Biochemist: The starting design is an 88-residue minibinder against a bacterial KTSC domain-containing protein.

Target: MRRNPVSSSSLASVGYDETTRTLEVEFNSGSAYQYFDVPMSTYTELTTADSIGRYFVEHVRDAYRHRRL

Starting design: SEEEETEEMLKKLKFLAEMVDPAFAYLKKQAKTSPKYRRIYEKHRGTHKKLRKAYEKAAKNRDKKAAKKTSNQYLDLMEAVDKLVAAN

How does the binder sit?

Structural biologist: It presents helices 1 and 3. From helix 1, Phe15, Leu16 and Met19 cover a patch around the target's Phe27, Phe56, Val57 and Arg61. From helix 3, Asp76 and Glu79 form salt bridges with target Arg54, while Asp82 meets a serine-rich loop and the start of a target helix. These structures and all the outcomes are computed, so each verdict comes from prediction rather than measurement.

Biochemist: The first round edits the binder with L75R. Leu75, on helix 3, rests against target Arg54 and Val57. Is binding preserved?

Structural biologist: No, it's predicted to be reduced, and no reliable bound arrangement emerges. Arginine probably spoils a hydrophobic contact while bringing positive charge close to target Arg54. Only improvements carry forward, so the start remains the working design.

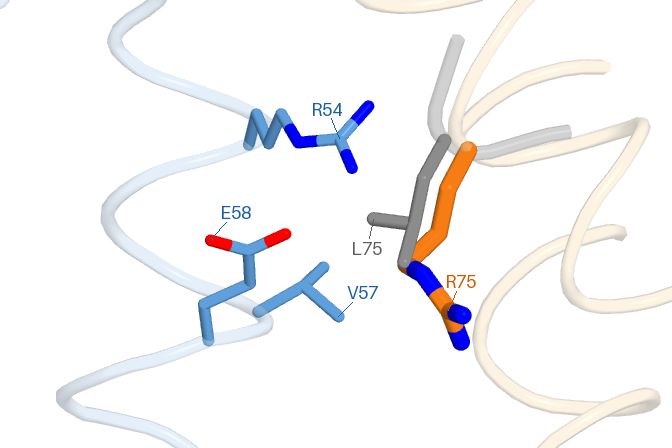
L75R near target Arg54, Val57 and Glu58, with the old side chain gray, the new one orange and target residues blue. Dashes in these pictures mark polar contacts in a single prediction; the text follows the consensus of the predictions, so the two can differ.

Biochemist: Binder Asp82 hydrogen-bonds to target Ser8, Ser9 and Ser51, and to the backbone of Ser9 and Gly53. Can D82Y out-bind the working design?

Structural biologist: No, it falls short in the prediction, and its placement is uncertain. A bulky ring probably cannot reproduce the hydrogen bonds of a compact carboxylate.

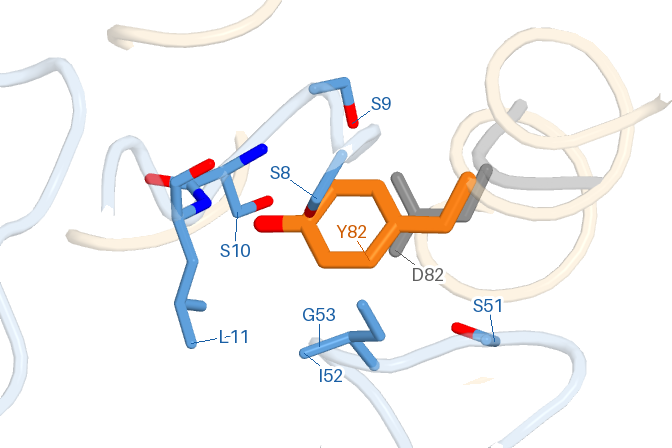
D82Y laid onto the earlier pose, with target Ser8, Ser9, Ser10, Ser51 and Gly53.

Biochemist: What would you expect from K29R+R45I? Neither Lys29 on helix 1 nor Arg45 on helix 2 touches the target consistently.

Structural biologist: Expect roughly unchanged binding. The replacements make no lasting contact either, which likely explains why even removing a charge matters so little.

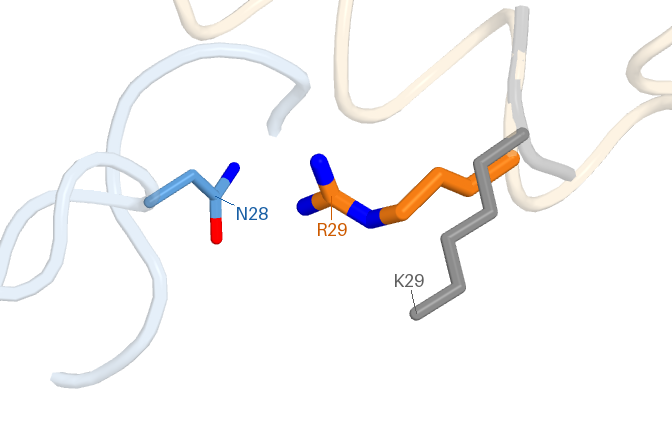
K29R shown with target Asn28.

Biochemist: L75Y puts an aromatic ring where the binder's leucine meets target Arg54 and Val57. Does it enhance affinity?

Structural biologist: No, predicted affinity is diminished, and the binder has no dependable placement. Since arginine also loses here, I infer that the spot suits a moderately sized aliphatic side chain.

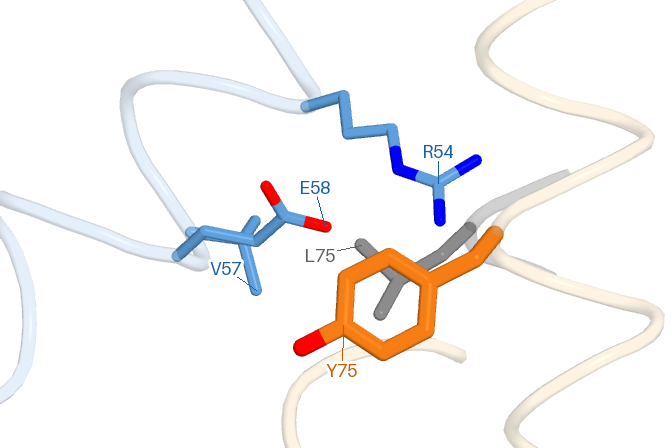
L75Y beside target Arg54, Val57 and Glu58.

Biochemist: Lys11, on helix 1, only grazes target Arg61. How does K11D affect recognition?

Structural biologist: Predicted recognition looks essentially the same. Aspartate also just brushes that arginine, probably too loosely for the opposite charge to help. Elsewhere, binder Asp82 loses its hydrogen bond to target Ser8. The edit isn't kept.

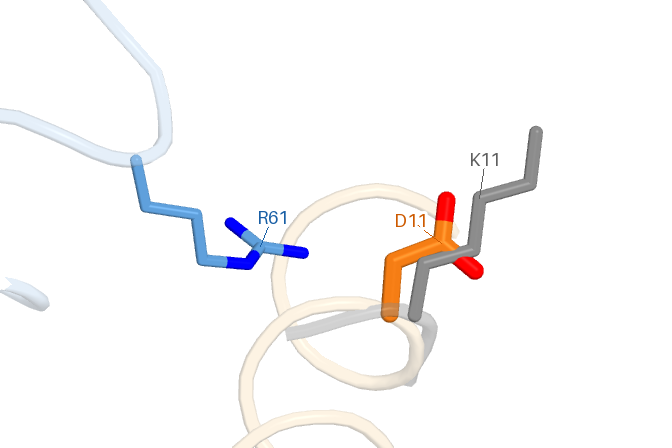
K11D near target Arg61.

Biochemist: M19V+A23H changes helix 1, where Met19 nestles against target Ser10, Phe27, Gly53 and Val57, and Ala23 against Ser9. Is binding preserved?

Structural biologist: No, modelled binding is reduced, with no well-defined complex. Valine may lack methionine's reach, or histidine may crowd the target's serine loop, but their effects can't be separated.

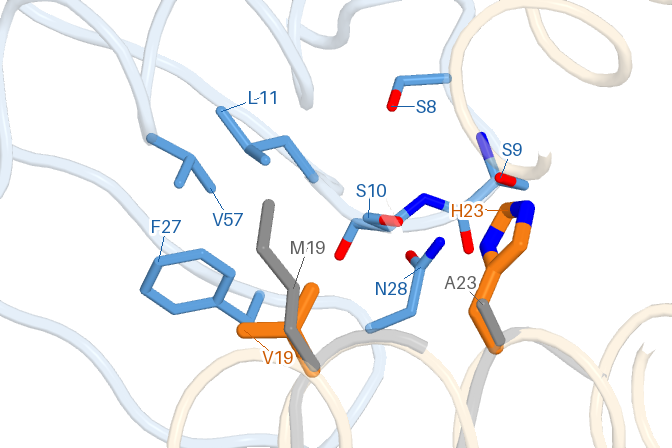
M19V+A23H laid onto the earlier pose, with target Ser9, Ser10, Phe27 and Val57.

Biochemist: Val81, on helix 3, makes only glancing contact with target Ser9. Can V81A out-bind the working design?

Structural biologist: Yes, by a large predicted margin, and it becomes the working design. Alanine still only skims that serine. Farther away, binder Lys12 now lies against target Arg61, makes a backbone hydrogen bond with it and forms a salt bridge with Asp62, while binder Ala23 leaves target Ser9. The smaller, helix-friendly residue may let the binder settle differently, though its own contacts don't explain the gain.

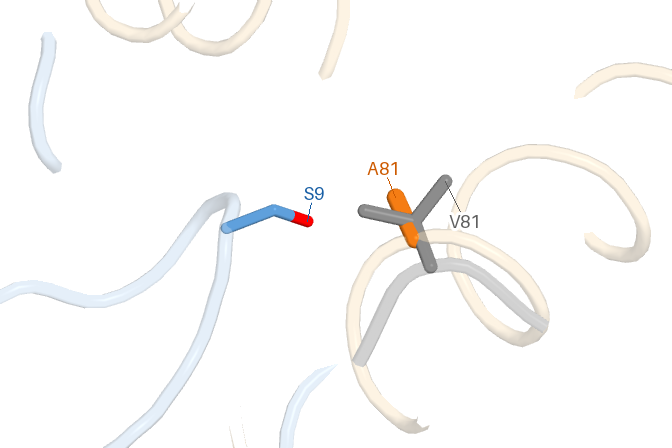
V81A beside target Ser9.

Biochemist: K12F+F15M replaces that lysine, engaged with target Arg61 and Asp62, and binder Phe15, now against target Tyr33, Phe56 and Arg61. What would you expect?

Structural biologist: Expect about the same binding, so neither edit stays. Phe12 reaches target Val57, Met15 retains only target Arg61, and binder Lys83 picks up target Asp50. New packing may offset the lost interactions.

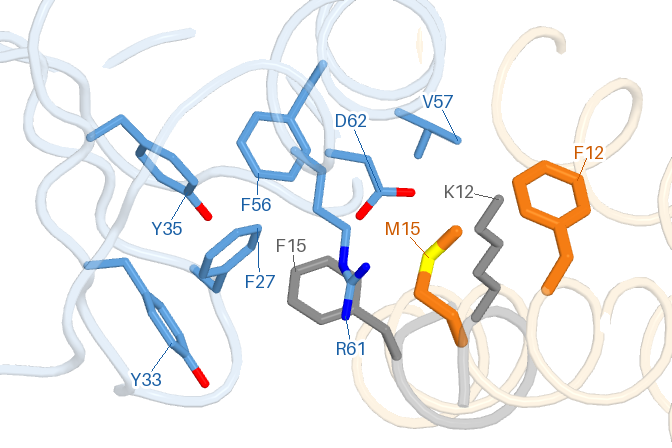
K12F+F15M with target Tyr33, Phe56, Val57, Arg61 and Asp62.

Biochemist: A81Q lengthens the binder alanine that skims target Ser9. Is affinity enhanced?

Structural biologist: No, computed affinity is diminished. Glutamine hardly touches the serine either. Binder Asp82 gains a hydrogen bond to the backbone of target Ile52, but binder Lys12 loses its hold on target Arg61 and Asp62. With alanine ahead of both valine and glutamine, small size seems useful here.

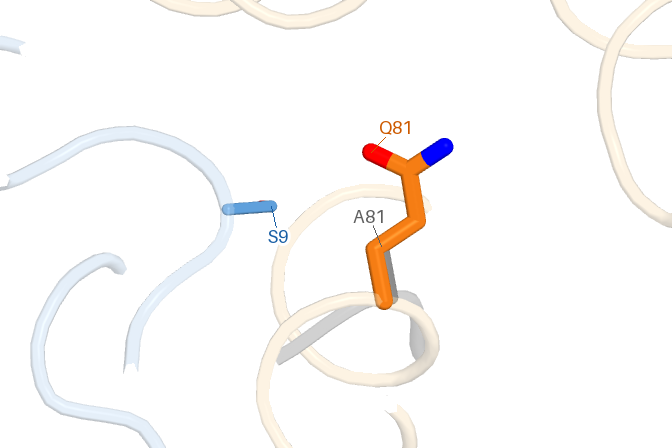
A81Q beside target Ser9.

Biochemist: On helix 1, Pro22 leans on target Ser29 and Ala23 on target Ser10. Can you help me understand what P22V+A23R does to recognition?

Structural biologist: Recognition is predicted to suffer badly, and the binder can't be placed with confidence. Arginine may be too large beside the serine loop, or valine may reshape this part of the helix. Either edit could be responsible.

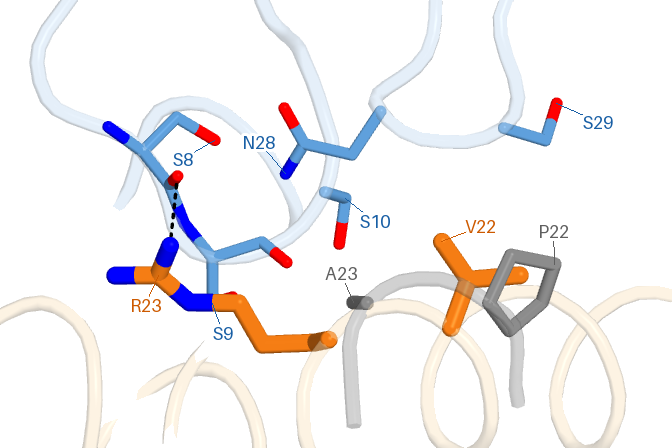
P22V+A23R near target Ser9, Ser10, Asn28 and Ser29.

Biochemist: F15Y adds a hydroxyl to the binder ring that contacts target Tyr33, Phe56 and Arg61. Is binding preserved?

Structural biologist: Preserved and improved, by prediction, so F15Y joins V81A. Tyr15 keeps only target Arg61, and binder Lys12 lets go of target Arg61 and Asp62. However, binder Ala23 and Leu27 gain target Ser9, and binder Met78 gains target Val57. The more polar ring may shift the binder toward better packing elsewhere, and the lysine's salt bridge appears dispensable.

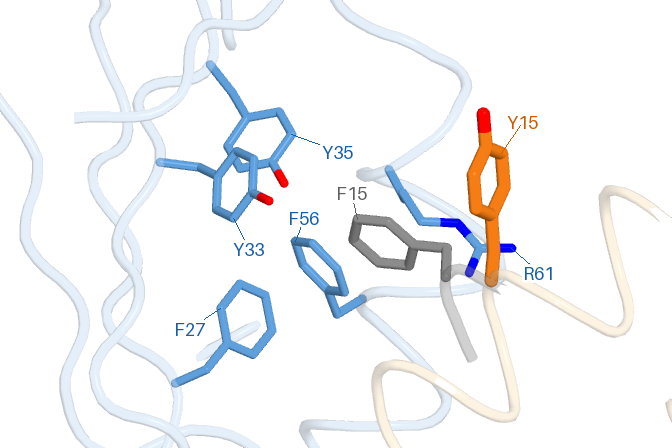
F15Y among target Phe27, Tyr33, Tyr35, Phe56 and Arg61.

Biochemist: Binder Lys12 now has no persistent partner on the target. Does K12L beat the working design?

Structural biologist: No, its predicted binding falls far short. Leucine just brushes target Arg61, while binder Met19 loses target Phe27 and binder Pro22 loses target Ser29. Helix 1 may shift, but the local contacts don't explain so large a drop.

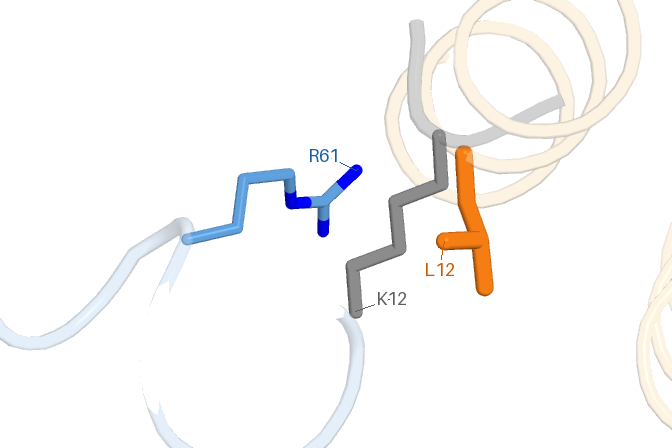
K12L near target Arg61.

Biochemist: What would you expect from D82Y in this working design? Binder Asp82 still hydrogen-bonds to target Ser8, Ser9, Ser51 and the Gly53 backbone.

Structural biologist: Expect much weaker binding, with no trustworthy pose. The gains elsewhere apparently can't make up for putting a large ring in this polar site.

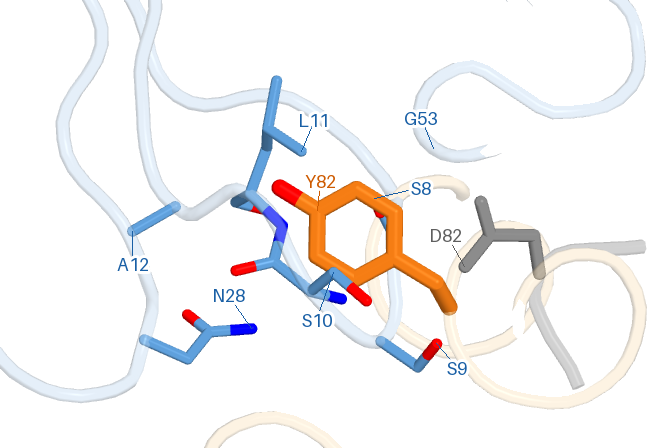
D82Y laid onto the earlier pose, with target Ser8, Ser9, Ser10, Asn28 and Gly53.

Biochemist: L75I swaps the binder leucine against target Arg54 and Val57 for its isomer. Is affinity enhanced?

Structural biologist: No, predicted affinity is comparable, so leucine stays. Isoleucine holds the same partners. Set beside arginine and tyrosine, it suggests that size and hydrophobicity matter more here than the branching point.

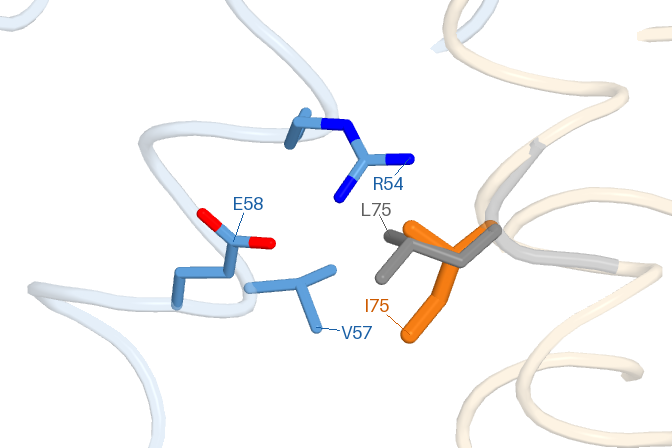
L75I beside target Arg54, Val57 and Glu58.

Biochemist: Y15P+D82F replaces the binder's tyrosine on target Arg61 and its aspartate bonded to the target's serines and Gly53. How does recognition respond?

Structural biologist: It suffers severely in the prediction, leaving the binding arrangement unresolved. Proline could disrupt helix 1, and phenylalanine's ring can't supply the aspartate's hydrogen bonds. This round doesn't show how much each contributes.

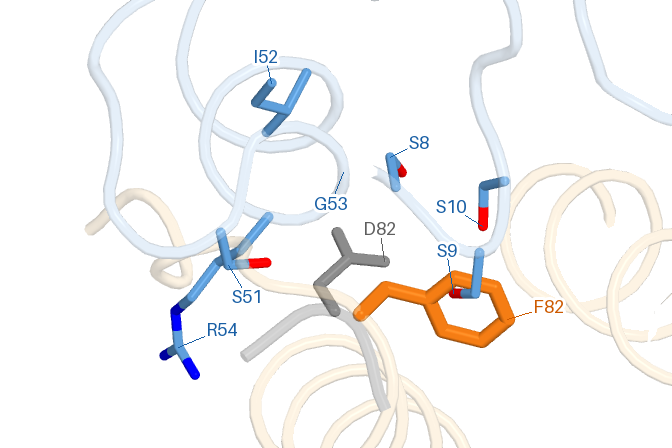
D82F laid onto the earlier pose, with target Ser8, Ser9, Ser51, Gly53 and Arg54.

Biochemist: Tyr26, on helix 1, lies against target Asn28. Is binding preserved with Y26R?

Structural biologist: No, it's predicted to weaken. Arginine still meets that asparagine, and binder Tyr15 gains target Phe56, but binder Met19, Ala23 and Leu27 lose target Gly53, Ser10 and Ser9, respectively. The rigid ring may support neighbouring contacts better than a flexible, charged chain.

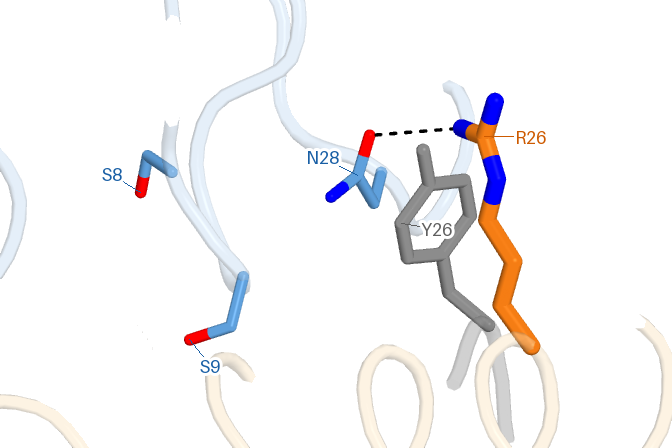
Y26R near target Ser8, Ser9 and Asn28.

Biochemist: K11D+P22D adds acidic residues to helix 1. Lys11 currently has no stable target contact, and Pro22 rests on target Ser29. Can this variant out-bind the working design?

Structural biologist: Yes, the predicted gain is large, and both edits are kept. Asp11 has no regular partner, while Asp22 stays on target Ser29. Binder Tyr26 gains target Ser9, though binder Met19 loses target Ser10, Phe27 and Phe56. Removing proline may relax the helix. The earlier tie for K11D points toward P22D, but that was a different background, and P22D isn't seen alone.

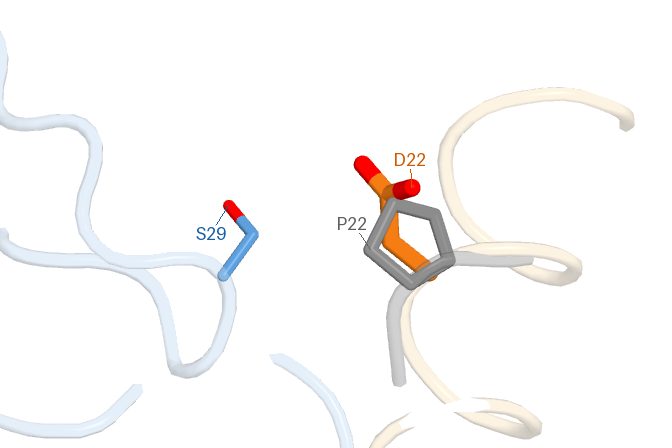
P22D beside target Ser29.

Biochemist: D82N keeps the shape of the binder aspartate that bonds to target Ser8, Ser9, Ser51 and Gly53, but removes its charge. What should I expect?

Structural biologist: Expect far weaker binding, and no convincing docked arrangement. Bulk alone therefore seems insufficient to explain the losses at this position. Serine hydroxyls and backbone amides at the start of a helix suit a negatively charged acceptor, and asparagine replaces an accepting oxygen with a donor group.

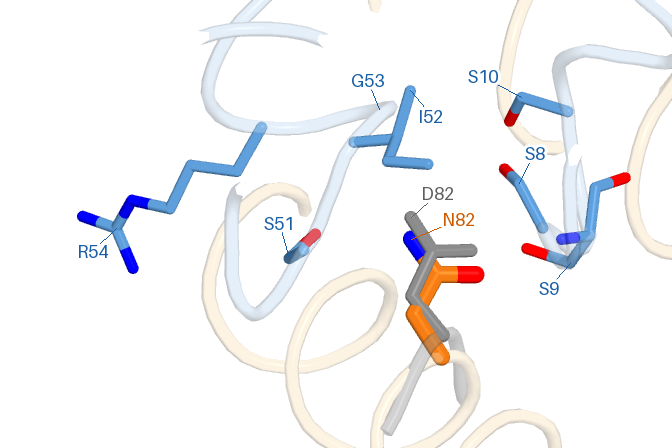
D82N laid onto the earlier pose, with target Ser8, Ser9, Ser51, Ile52 and Gly53.

Biochemist: Leu27, on the binder's helix 1, sits against target Ser9. Does L27R enhance affinity?

Structural biologist: No, modelled affinity is greatly diminished. Arginine scarcely reaches that serine, binder Ala23 and Tyr26 lose it too, and binder Met19 loses target Gly53. Leucine probably helps seat this whole stretch against the loop.

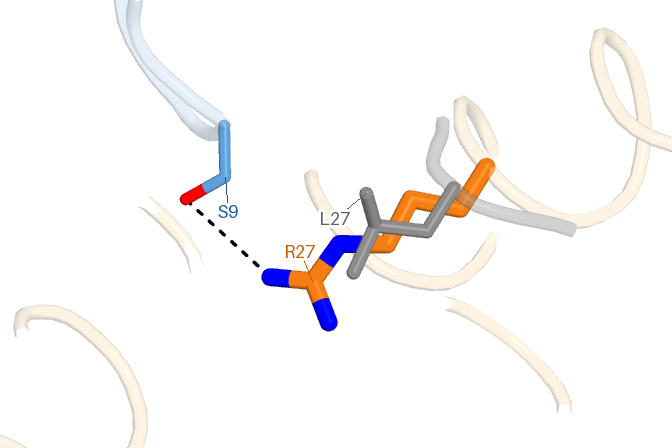
L27R beside target Ser9.

Biochemist: Which design comes out best overall?

Structural biologist: The one carrying K11D+F15Y+P22D+V81A. It is predicted to bind far better than the start, with a confidently modelled interface.

Final design: SEEEETEEMLDKLKYLAEMVDDAFAYLKKQAKTSPKYRRIYEKHRGTHKKLRKAYEKAAKNRDKKAAKKTSNQYLDLMEAADKLVAAN

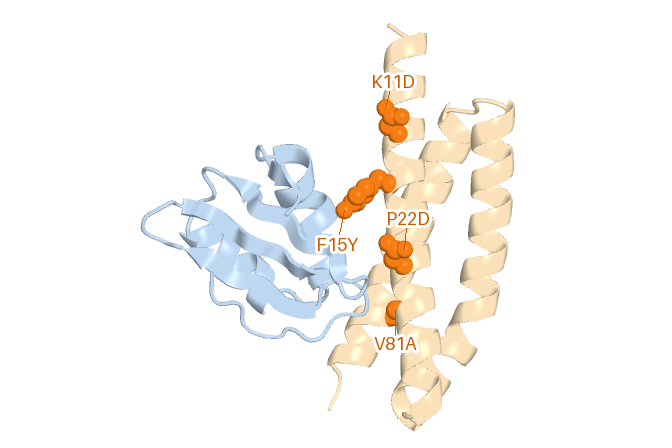
The final complex, with the target pale blue, the binder pale orange and the side chains that differ from the start as orange spheres.

Biochemist: So what does this target want from a binder?

Structural biologist: Most clearly, the predictions favor aspartate at binder position 82, bonding to target Ser8, Ser9, Ser51 and the Gly53 backbone. Neither tyrosine nor asparagine substitutes. Also on helix 3, they favor leucine or isoleucine at 75, against target Arg54 and Val57, and a small alanine at 81. Binder Asp76 and Glu79 pair with target Arg54, and binder Leu16, Met19 and Met78 cover target Val57, though none of these is edited alone.

On helix 1, they favor Tyr15 against target Arg61, and Tyr26 and Leu27 around target Ser9. Asp22 against target Ser29 is favored in combination with Asp11. Keeping binder Ala23 small looks prudent, though that rests on paired edits. They argue against arginine at binder positions 26, 27 and 75, tyrosine at 75, glutamine at 81 and leucine at 12. Positions that hardly touch the target, like 12 and 81, deserve care too, since they may set how the rest of the binder sits.